Designing a nanobody against a lipocalin-like protein

The target, a lipocalin-like protein from Breznakibacter xylanolyticus: MMKTIKMFGLLLMATLVFASCSKDDDDDAADVAGTKWETTYFYSYTKEGEYEDTDEYKTPTELKNEGEYEIIEFKSNKDFYIDNEKLGTWSQAGSTISVTIVYEGETIKKSFQISGNSITFNRDDSNKDTVYTETVIYTKMN

The starting nanobody: QVQLVESGGGLVQVGGSLRLSCVVSGSVASMSAIGWYRQAPGKRREMVADIGGKGLKYYAGSVKGRFTISRDNAKKTSYLQMNNVKPEDTGVYYCRLESWVNYWGQGTQVTVSS

This is the structural model for those sequences.
């Protein structure tokens, strides 16, 4: 087993943080079929002992330079693409988008929240000695 | 597509040093965590060191104090500086990028000779 407990546990917790930020908009959530979304925001917070730092990237140039820019696509045939590569499948129930990725025999599932023209992903990769949190926002492309 | 390419492996004498590099190319979603793993003949692949996107570092007990992991996000590269190498450090060294899936490189051989 080559995975770390930190990454595995934090993915599950992060998907719940923004589910309740909107008014009762779940019934009005737009269908994402056939749409592309690009990273438009990255934020992270790190604290370890006396060290404390934040990063915030809000422009395509910043996001690309820091390796945080990507385009995700929800094909109408339910295929899920990242940067023009098929990695899995997707489904949608209201404001929740579920993605299933099969890679080298492993199956990975992730959930995301949509509100208007934004899809938000949150990650908490903290442990006893370190706080790490991260927010990524994708914006619908025309 | 995402590719990871390790380099810098080779033959090194006991007590010597090597620097391994892992270059990430292609359309990669995130560089938030890069790990180095190794596999000796007849053994399972084991974690050696891990570095998060902000530079937080973890080491296996067997290499702590001897190996240093680092990253250069502008070059999409992680480095593993191996100092004071021992025979038990012999193996194939792999880098791993955690993204939507775990991407692995093909590995670079390190052989420590006495």
């Amino acid at each position: 087993m080559m995975k770390t407990i930190k990454m595995f546990g934090l993915l599950l917790m992060a998907t719940l943080v923004f589910a309740s930020c909107s008014k009762d908009d779940d019934d009005d959530a737009a269908d994402v079929a056939g749409t592309k979304w690009e990273t438009t925001y990255f934020y992270s917070y790190t604290k370890e002992g006396e060290y404390e730092d934040t990063d915030e990237y809000k422009t395509p140039t910043e996001l690309k330079n820091e390796g945080e820019y990507e385009i995700i696509e929800f094909k109408s045939n339910k295929d899920f693409y990242i940067d023009n590569e098929k990695l899995g499948t997707w489904s949608q129930a209201g404001s929740t988008i579920s993605v299933t990725i099969v890679y080298e025999g492993e199956t990975i599932k992730k959930s995301f929240q949509i509100s208007g023209n934004s899809i938000t992903f949150n990650r908490d990769d903290s442990n006893k000695d370190t706080v790490y949190t991260e927010t990524v926002i994708y914006t619908k492309m025309n | 597509q995402v590719q990871l390419v390790e380099s810098g492996g080779g033959l090194v004498q006991v007590g010597g040093s090597l620097r391994l590099s892992c270059v990430v190319s292609g359309s990669v979603a995130s560089m938030s965590a890069i790990g180095w793993y190794r596999q000796a003949p007849g053994k399972r692949r084991e974690m050696v060191a891990d570095i998060g996107g902000k530079g937080l570092k973890y080491y296996a007990g067997s290499v702590k104090g001897r190996f240093t992991i680092s990253r250069d996000n502008a070059k999409k590269t992680s480095y593993l500086q191996m100092n004071n190498v021992k025979p038990e450090d012999t193996g194939v060294y792999y880098c791993r990028l955690e993204s939507w899936v775990n991407y692995w490189g093909q590995g670079t051989q390190v052989t420590v000779s006495s």

The site lies mostly on the target's strands, mixing acidic side chains with hydrophobic ones. At the start, the nanobody's CDR1 meets target Glu70 and Arg123, CDR2 lies near target Thr46 and Glu48, and CDR3 rests against target Phe80, Ile82 and Ile108. Numbering is sequential along each chain, not by an antibody scheme.

All structures and binding changes here come from computer prediction, not from the lab. Each mutant is built on, and compared with, the best design so far, called the template.

1. Where does the mutant with isoleucine in place of Gly52 stand relative to the template? Ahead, by prediction. The CDR2 glycine has no steady contact, whereas isoleucine rests against target Tyr132, probably adding useful hydrophobic surface. The pose shifts too, and the nanobody's Ser30 gains a hydrogen bond to target Glu68. This mutant becomes the template.

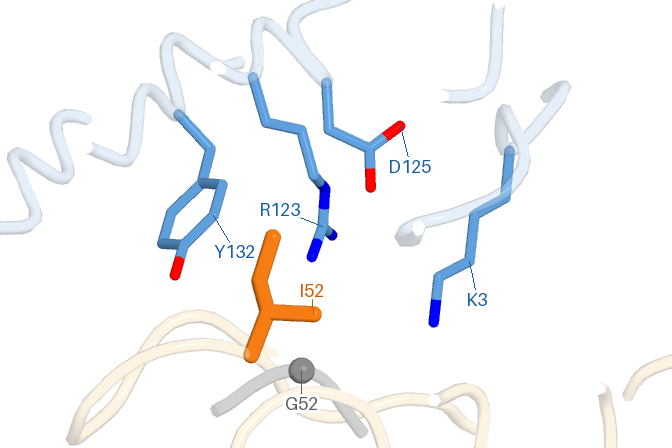
Isoleucine in place of Gly52 near target Tyr132 and Arg123, with the old residue gray, the new one orange and the target's residues blue. These views use one predicted model apiece and draw its polar contacts as dashes; the text counts only contacts that most of the models share.

2. Would phenylalanine in place of Trp100 make a stronger or a weaker candidate? Much weaker, the model suggests. This CDR3 tryptophan hydrogen-bonds to target Glu70 and nestles among target Phe80, Ile82, Ile101, Lys110 and Phe121. With phenylalanine, the nanobody cannot be placed reliably. The smaller ring, which lacks an NH donor, presumably fits this pocket poorly. Trp100 stays.

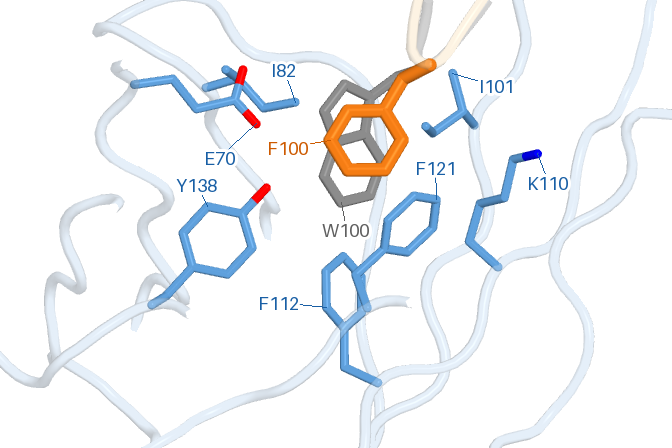
Phenylalanine in place of Trp100, with target Glu70, Ile82, Ile101 and Phe121.

3. With asparagine in place of Tyr58, would the nanobody lose grip? No, its predicted grip stays about the same. The CDR2 tyrosine leans on target Thr130, while the shorter asparagine only grazes target Lys6 and Glu48 in a shifted pose. The ring seems dispensable here, but the template is unchanged.

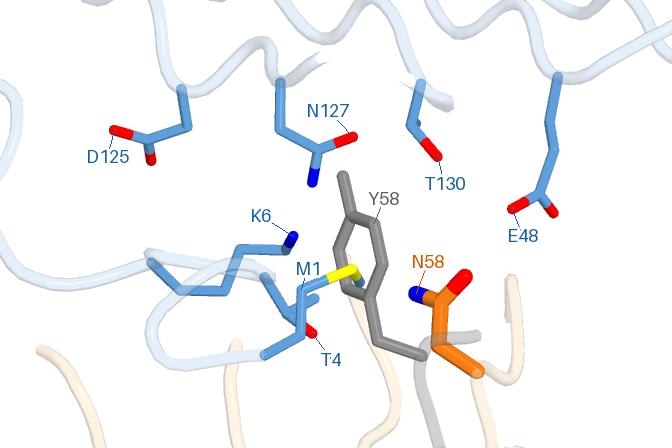
Asparagine in place of Tyr58, with target Lys6, Glu48 and Thr130.

4. Is aspartate in place of Ser32 an upgrade? No, more of a sidegrade in the model. The CDR1 serine makes little contact. Aspartate forms a salt bridge with target Arg123 but also sits near target Glu68 and Glu134, so attraction and repulsion may cancel. It is not kept.

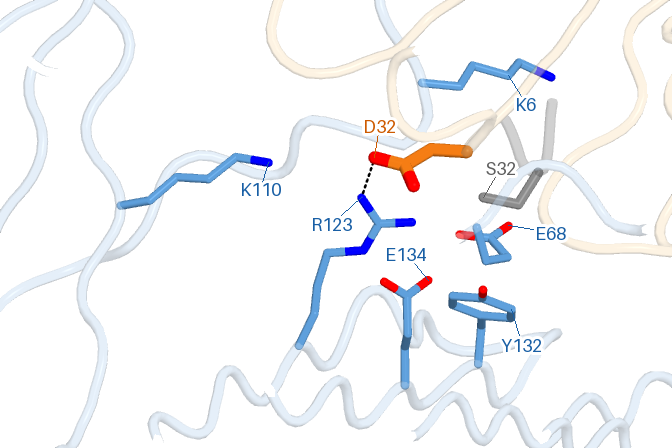
Aspartate in place of Ser32, with target Glu68, Arg123 and Glu134.

5. Do lysine in place of Ser32 and aspartate in place of Glu98 make a weaker binder? No, predicted binding is essentially unchanged. The lysine reaches target Phe42 and Glu68. In CDR3, aspartate trades the glutamate's faint contacts for a salt bridge with target Arg123, though close to the like charge of target Asp125. The pose shifts, and the two effects cannot be separated. Neither mutation is kept.

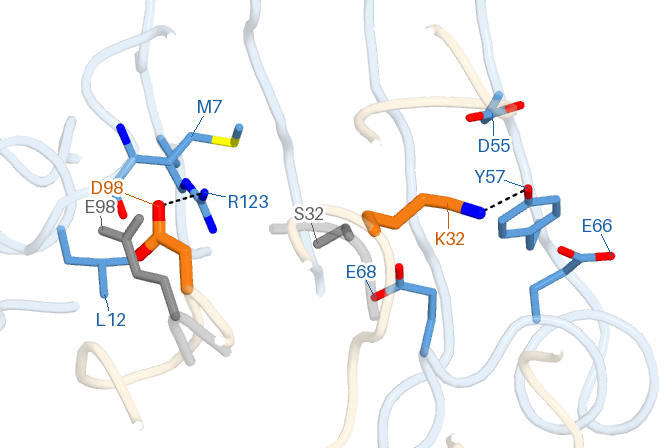
Lysine in place of Ser32 and aspartate in place of Glu98, with target Glu68 and Arg123.

6. How does arginine in place of Gly53 compare with the template? It is predicted to come out ahead. The CDR2 glycine merely brushes target Thr46 and Tyr132. In a shifted pose, arginine lies along target Phe42 and Tyr132 and forms salt bridges with target Asp55 and Glu68. A long, positive side chain seems well suited to aromatic rings flanked by acids. This is the new template.

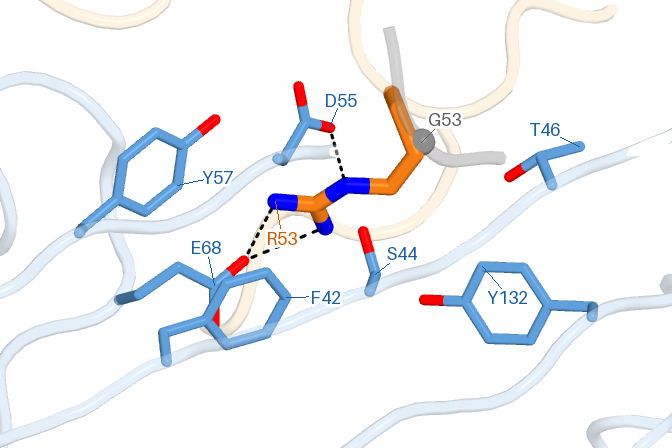
Arginine in place of Gly53, with target Phe42, Asp55, Glu68 and Tyr132.

7. Would aspartate in place of Ser27 be a stronger or a weaker candidate? Weaker, by prediction. The CDR1 serine touches target Asp83 and hydrogen-bonds to target Glu85, while aspartate keeps only the Asp83 contact. Replacing a hydroxyl donor with a negative charge beside these acids is the likely cost. Ser27 stays.

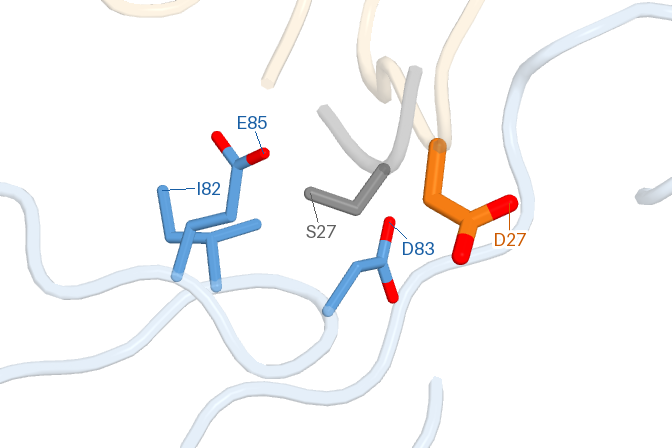
Aspartate in place of Ser27, with target Asp83 and Glu85.

8. Would lysine in place of Tyr58 loosen the grip? No, the modelled grip is much the same. In this template, tyrosine hydrogen-bonds to target Glu48. Lysine forms a salt bridge there and a hydrogen bond to target Thr130 as the pose shifts, perhaps exchanging one adequate polar contact for another. The template stands.

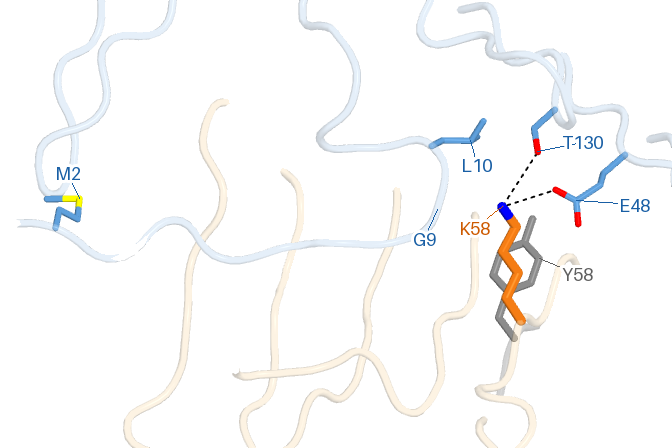
Lysine in place of Tyr58, with target Glu48 and Thr130.

9. Is leucine in place of Gly55 an upgrade? No, a predicted downgrade. The CDR2 glycine hardly meets target Tyr51, whereas leucine contacts both it and target Asp53. Elsewhere, however, the nanobody's Arg53 loses its salt bridge to target Asp55, and its Met31 loses a backbone hydrogen bond to target Glu68. The loop may need glycine's flexibility, and glycine stays.

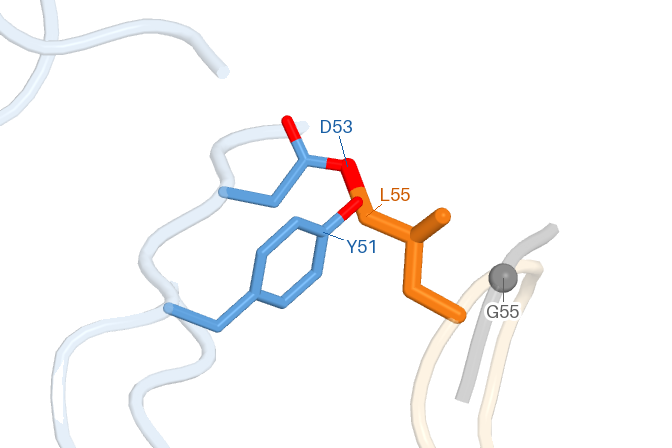
Leucine in place of Gly55, with target Tyr51 and Asp53.

10. Does glycine in place of Ala33 make a weaker binder? Yes, it is computed to be weaker. Neither residue at this CDR1 position steadily touches the target, so direct contacts do not explain the result. The pose shifts, and alanine may help hold the loop in shape. Ala33 stays.

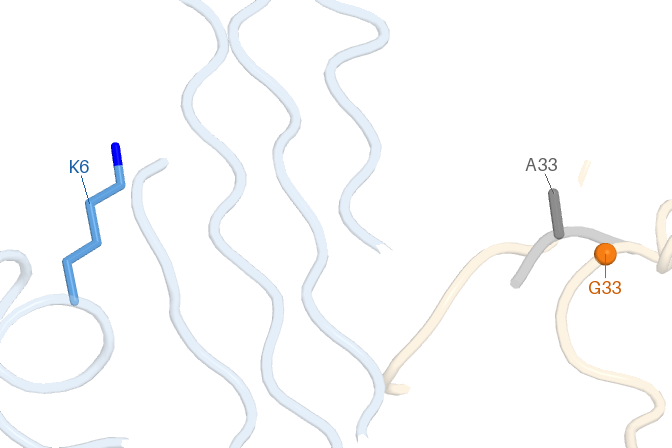
Glycine in place of Ala33, with target Lys6.

11. Where does histidine in place of Ser30 leave the design? Ahead of the template, in the prediction. The CDR1 serine only skims target Gly67 and Glu68. Histidine hydrogen-bonds to target Glu70, Glu134 and Tyr138, rests against target Phe121 and Val136, and bonds to target Glu68 through its backbone. A polar ring apparently serves both the polar and the greasy parts of this pocket. The mutant becomes the template.

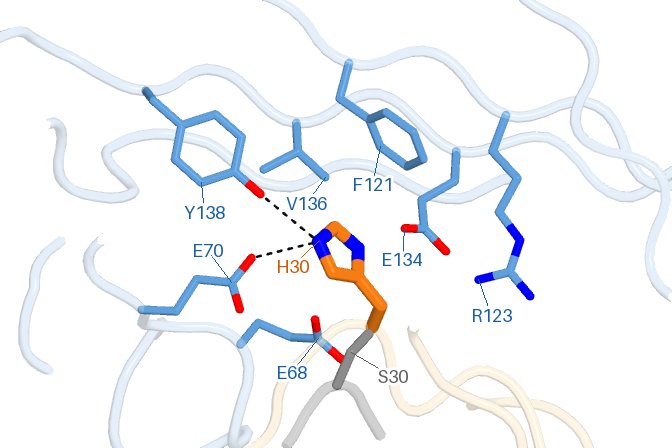
Histidine in place of Ser30, with target Glu70, Phe121, Glu134, Val136 and Tyr138.

12. Would threonine in place of Val28, with isoleucine in place of Tyr58, be stronger or weaker? Weaker, the model indicates. In CDR1, threonine grazes target Gly67 just as valine does. Isoleucine cannot keep tyrosine's hydrogen bond to target Glu48, and the nanobody's Met31 loses contact with target Gly67. The missing bond may matter, but neither mutation can be blamed alone. Both are dropped.

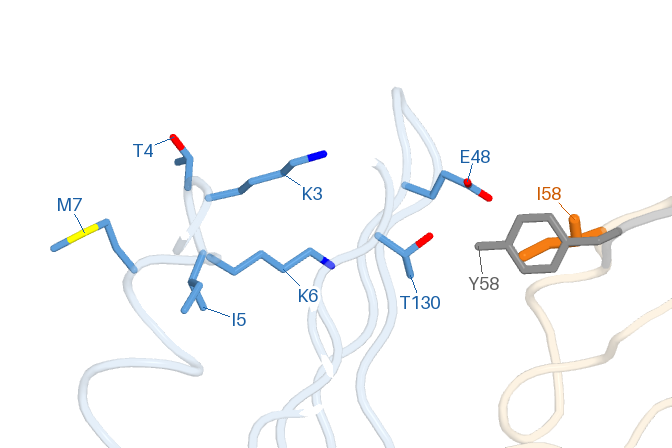
Isoleucine in place of Tyr58, with target Glu48 and Thr130.

13. With alanine in place of Ser32 and arginine in place of Tyr58, would the nanobody lose grip? No, its grip is predicted to tighten. Alanine keeps serine's contact with target Tyr132 but gives up a hydrogen bond to target Arg123, which now bonds to the backbone of the nanobody's Ser99. Arginine replaces tyrosine's hydrogen bond to target Glu48 with a salt bridge and bonds to target Thr130. Lysine made similar contacts without a gain, so charge alone is an unlikely explanation, and the credit belongs to the pair. Both enter the template.

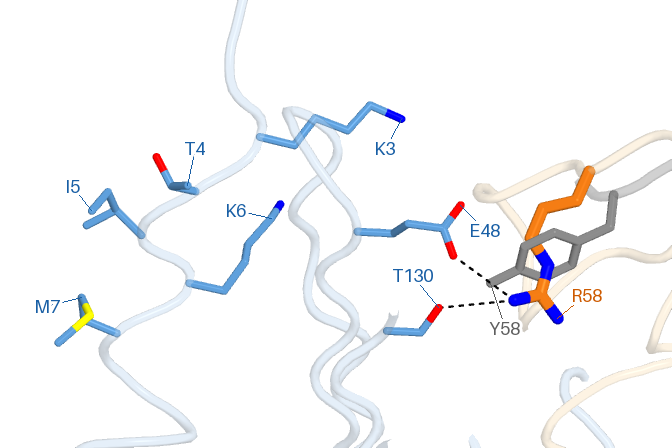
Arginine in place of Tyr58, with target Glu48 and Thr130.

14. Is threonine in place of Ser99 an upgrade? No, a large downgrade by prediction. The CDR3 serine's backbone bond to target Arg123 disappears, and threonine finds no steady contact. The nanobody's Ser27 and Ala29 also lose contacts, suggesting that the branched side chain unsettles how the loops sit. Ser99 stays.

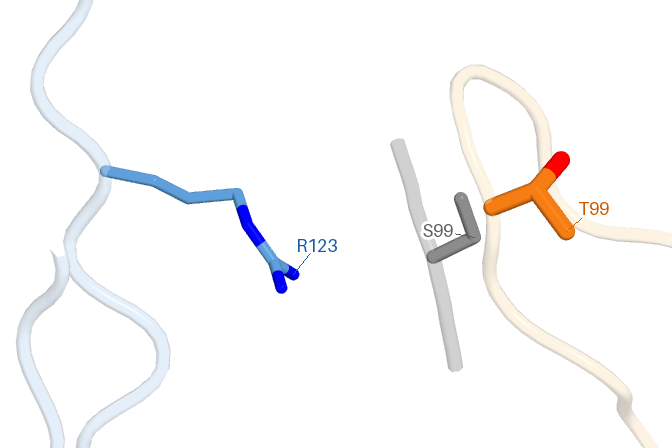
Threonine in place of Ser99, with target Arg123.

15. Does glutamine in place of Gly55 make a weaker binder? Yes, far weaker in the model. Like glycine, glutamine scarcely reaches target Tyr51, while the nanobody's Ile52 and Arg53 lose contact with target Thr46 and Asp55, respectively. Since greasy and polar replacements both fare worse, the loop's shape probably depends on glycine, which stays.

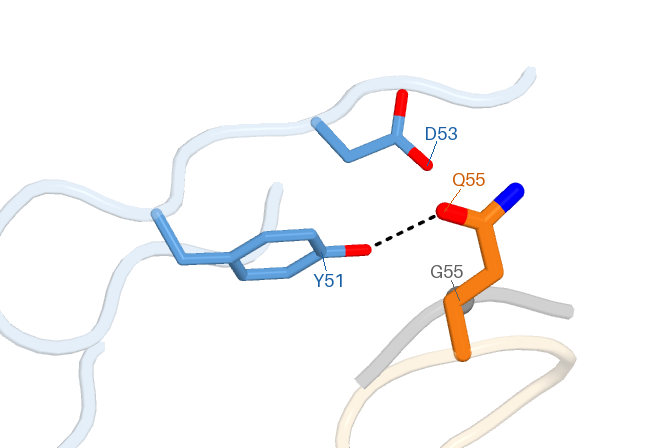
Glutamine in place of Gly55, with target Tyr51 and Asp53.

16. Where does phenylalanine in place of Arg53 stand against the template? Far behind, by prediction. Here arginine forms salt bridges with target Glu68 and Glu134, hydrogen-bonds to target Tyr132 and lies against target Phe42 and Asp55. Phenylalanine manages only a glancing touch on target Tyr132. Bulk without charge or hydrogen-bond donors seems insufficient, and Arg53 stays.

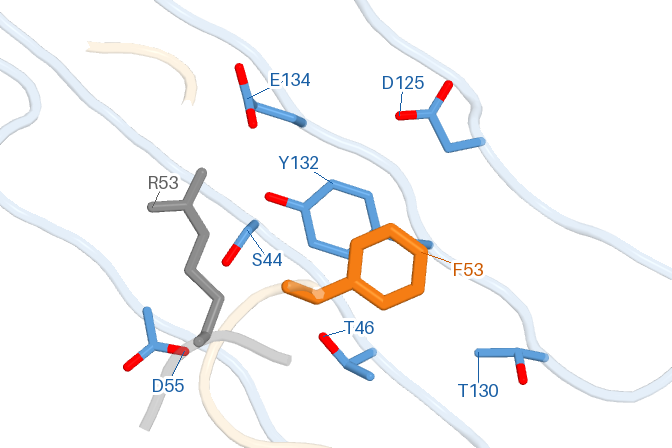
Phenylalanine in place of Arg53, with target Asp55, Tyr132 and Glu134.

The best design overall is mutant 13, carrying His30, Ala32, Ile52, Arg53 and Arg58. It is predicted to bind far better than the starting nanobody, with a confidently modelled interface.

Its sequence: QVQLVESGGGLVQVGGSLRLSCVVSGSVAHMAAIGWYRQAPGKRREMVADIIRKGLKRYAGSVKGRFTISRDNAKKTSYLQMNNVKPEDTGVYYCRLESWVNYWGQGTQVTVSS

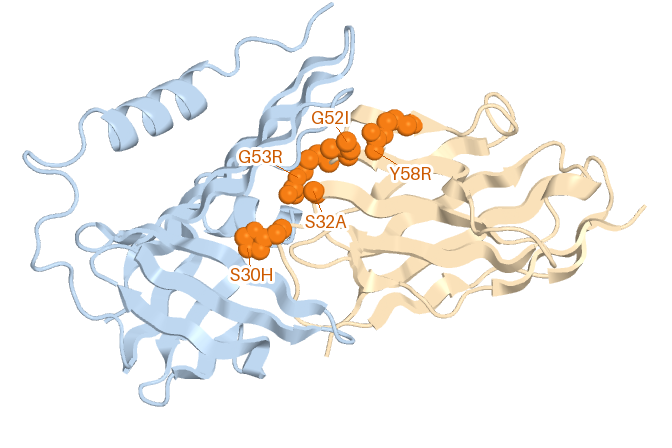
The final complex, with the target pale blue, the nanobody pale orange and the side chains that differ from the start as orange spheres.

What does this target want from a binder? The predictions favor a large aromatic, Trp100, in the hydrophobic pocket around target Phe80, Ile82 and Ile101, and a polar ring, His30, by target Glu70, Phe121 and Tyr138. In CDR2 they favor hydrophobic Ile52 against target Tyr132 and long, positive Arg53 between target Glu68 and Glu134. Arg58 facing target Glu48 is favored together with a small Ala32, though both positions tolerate other residues.

The predictions disfavor a smaller ring at nanobody position 100, an uncharged ring at 53 and an acid at 27, beside target Asp83 and Glu85. They also favor leaving the nanobody's Ala33, Gly55 and Ser99 alone: these small residues touch little, but probably hold the loops where the main contacts can form.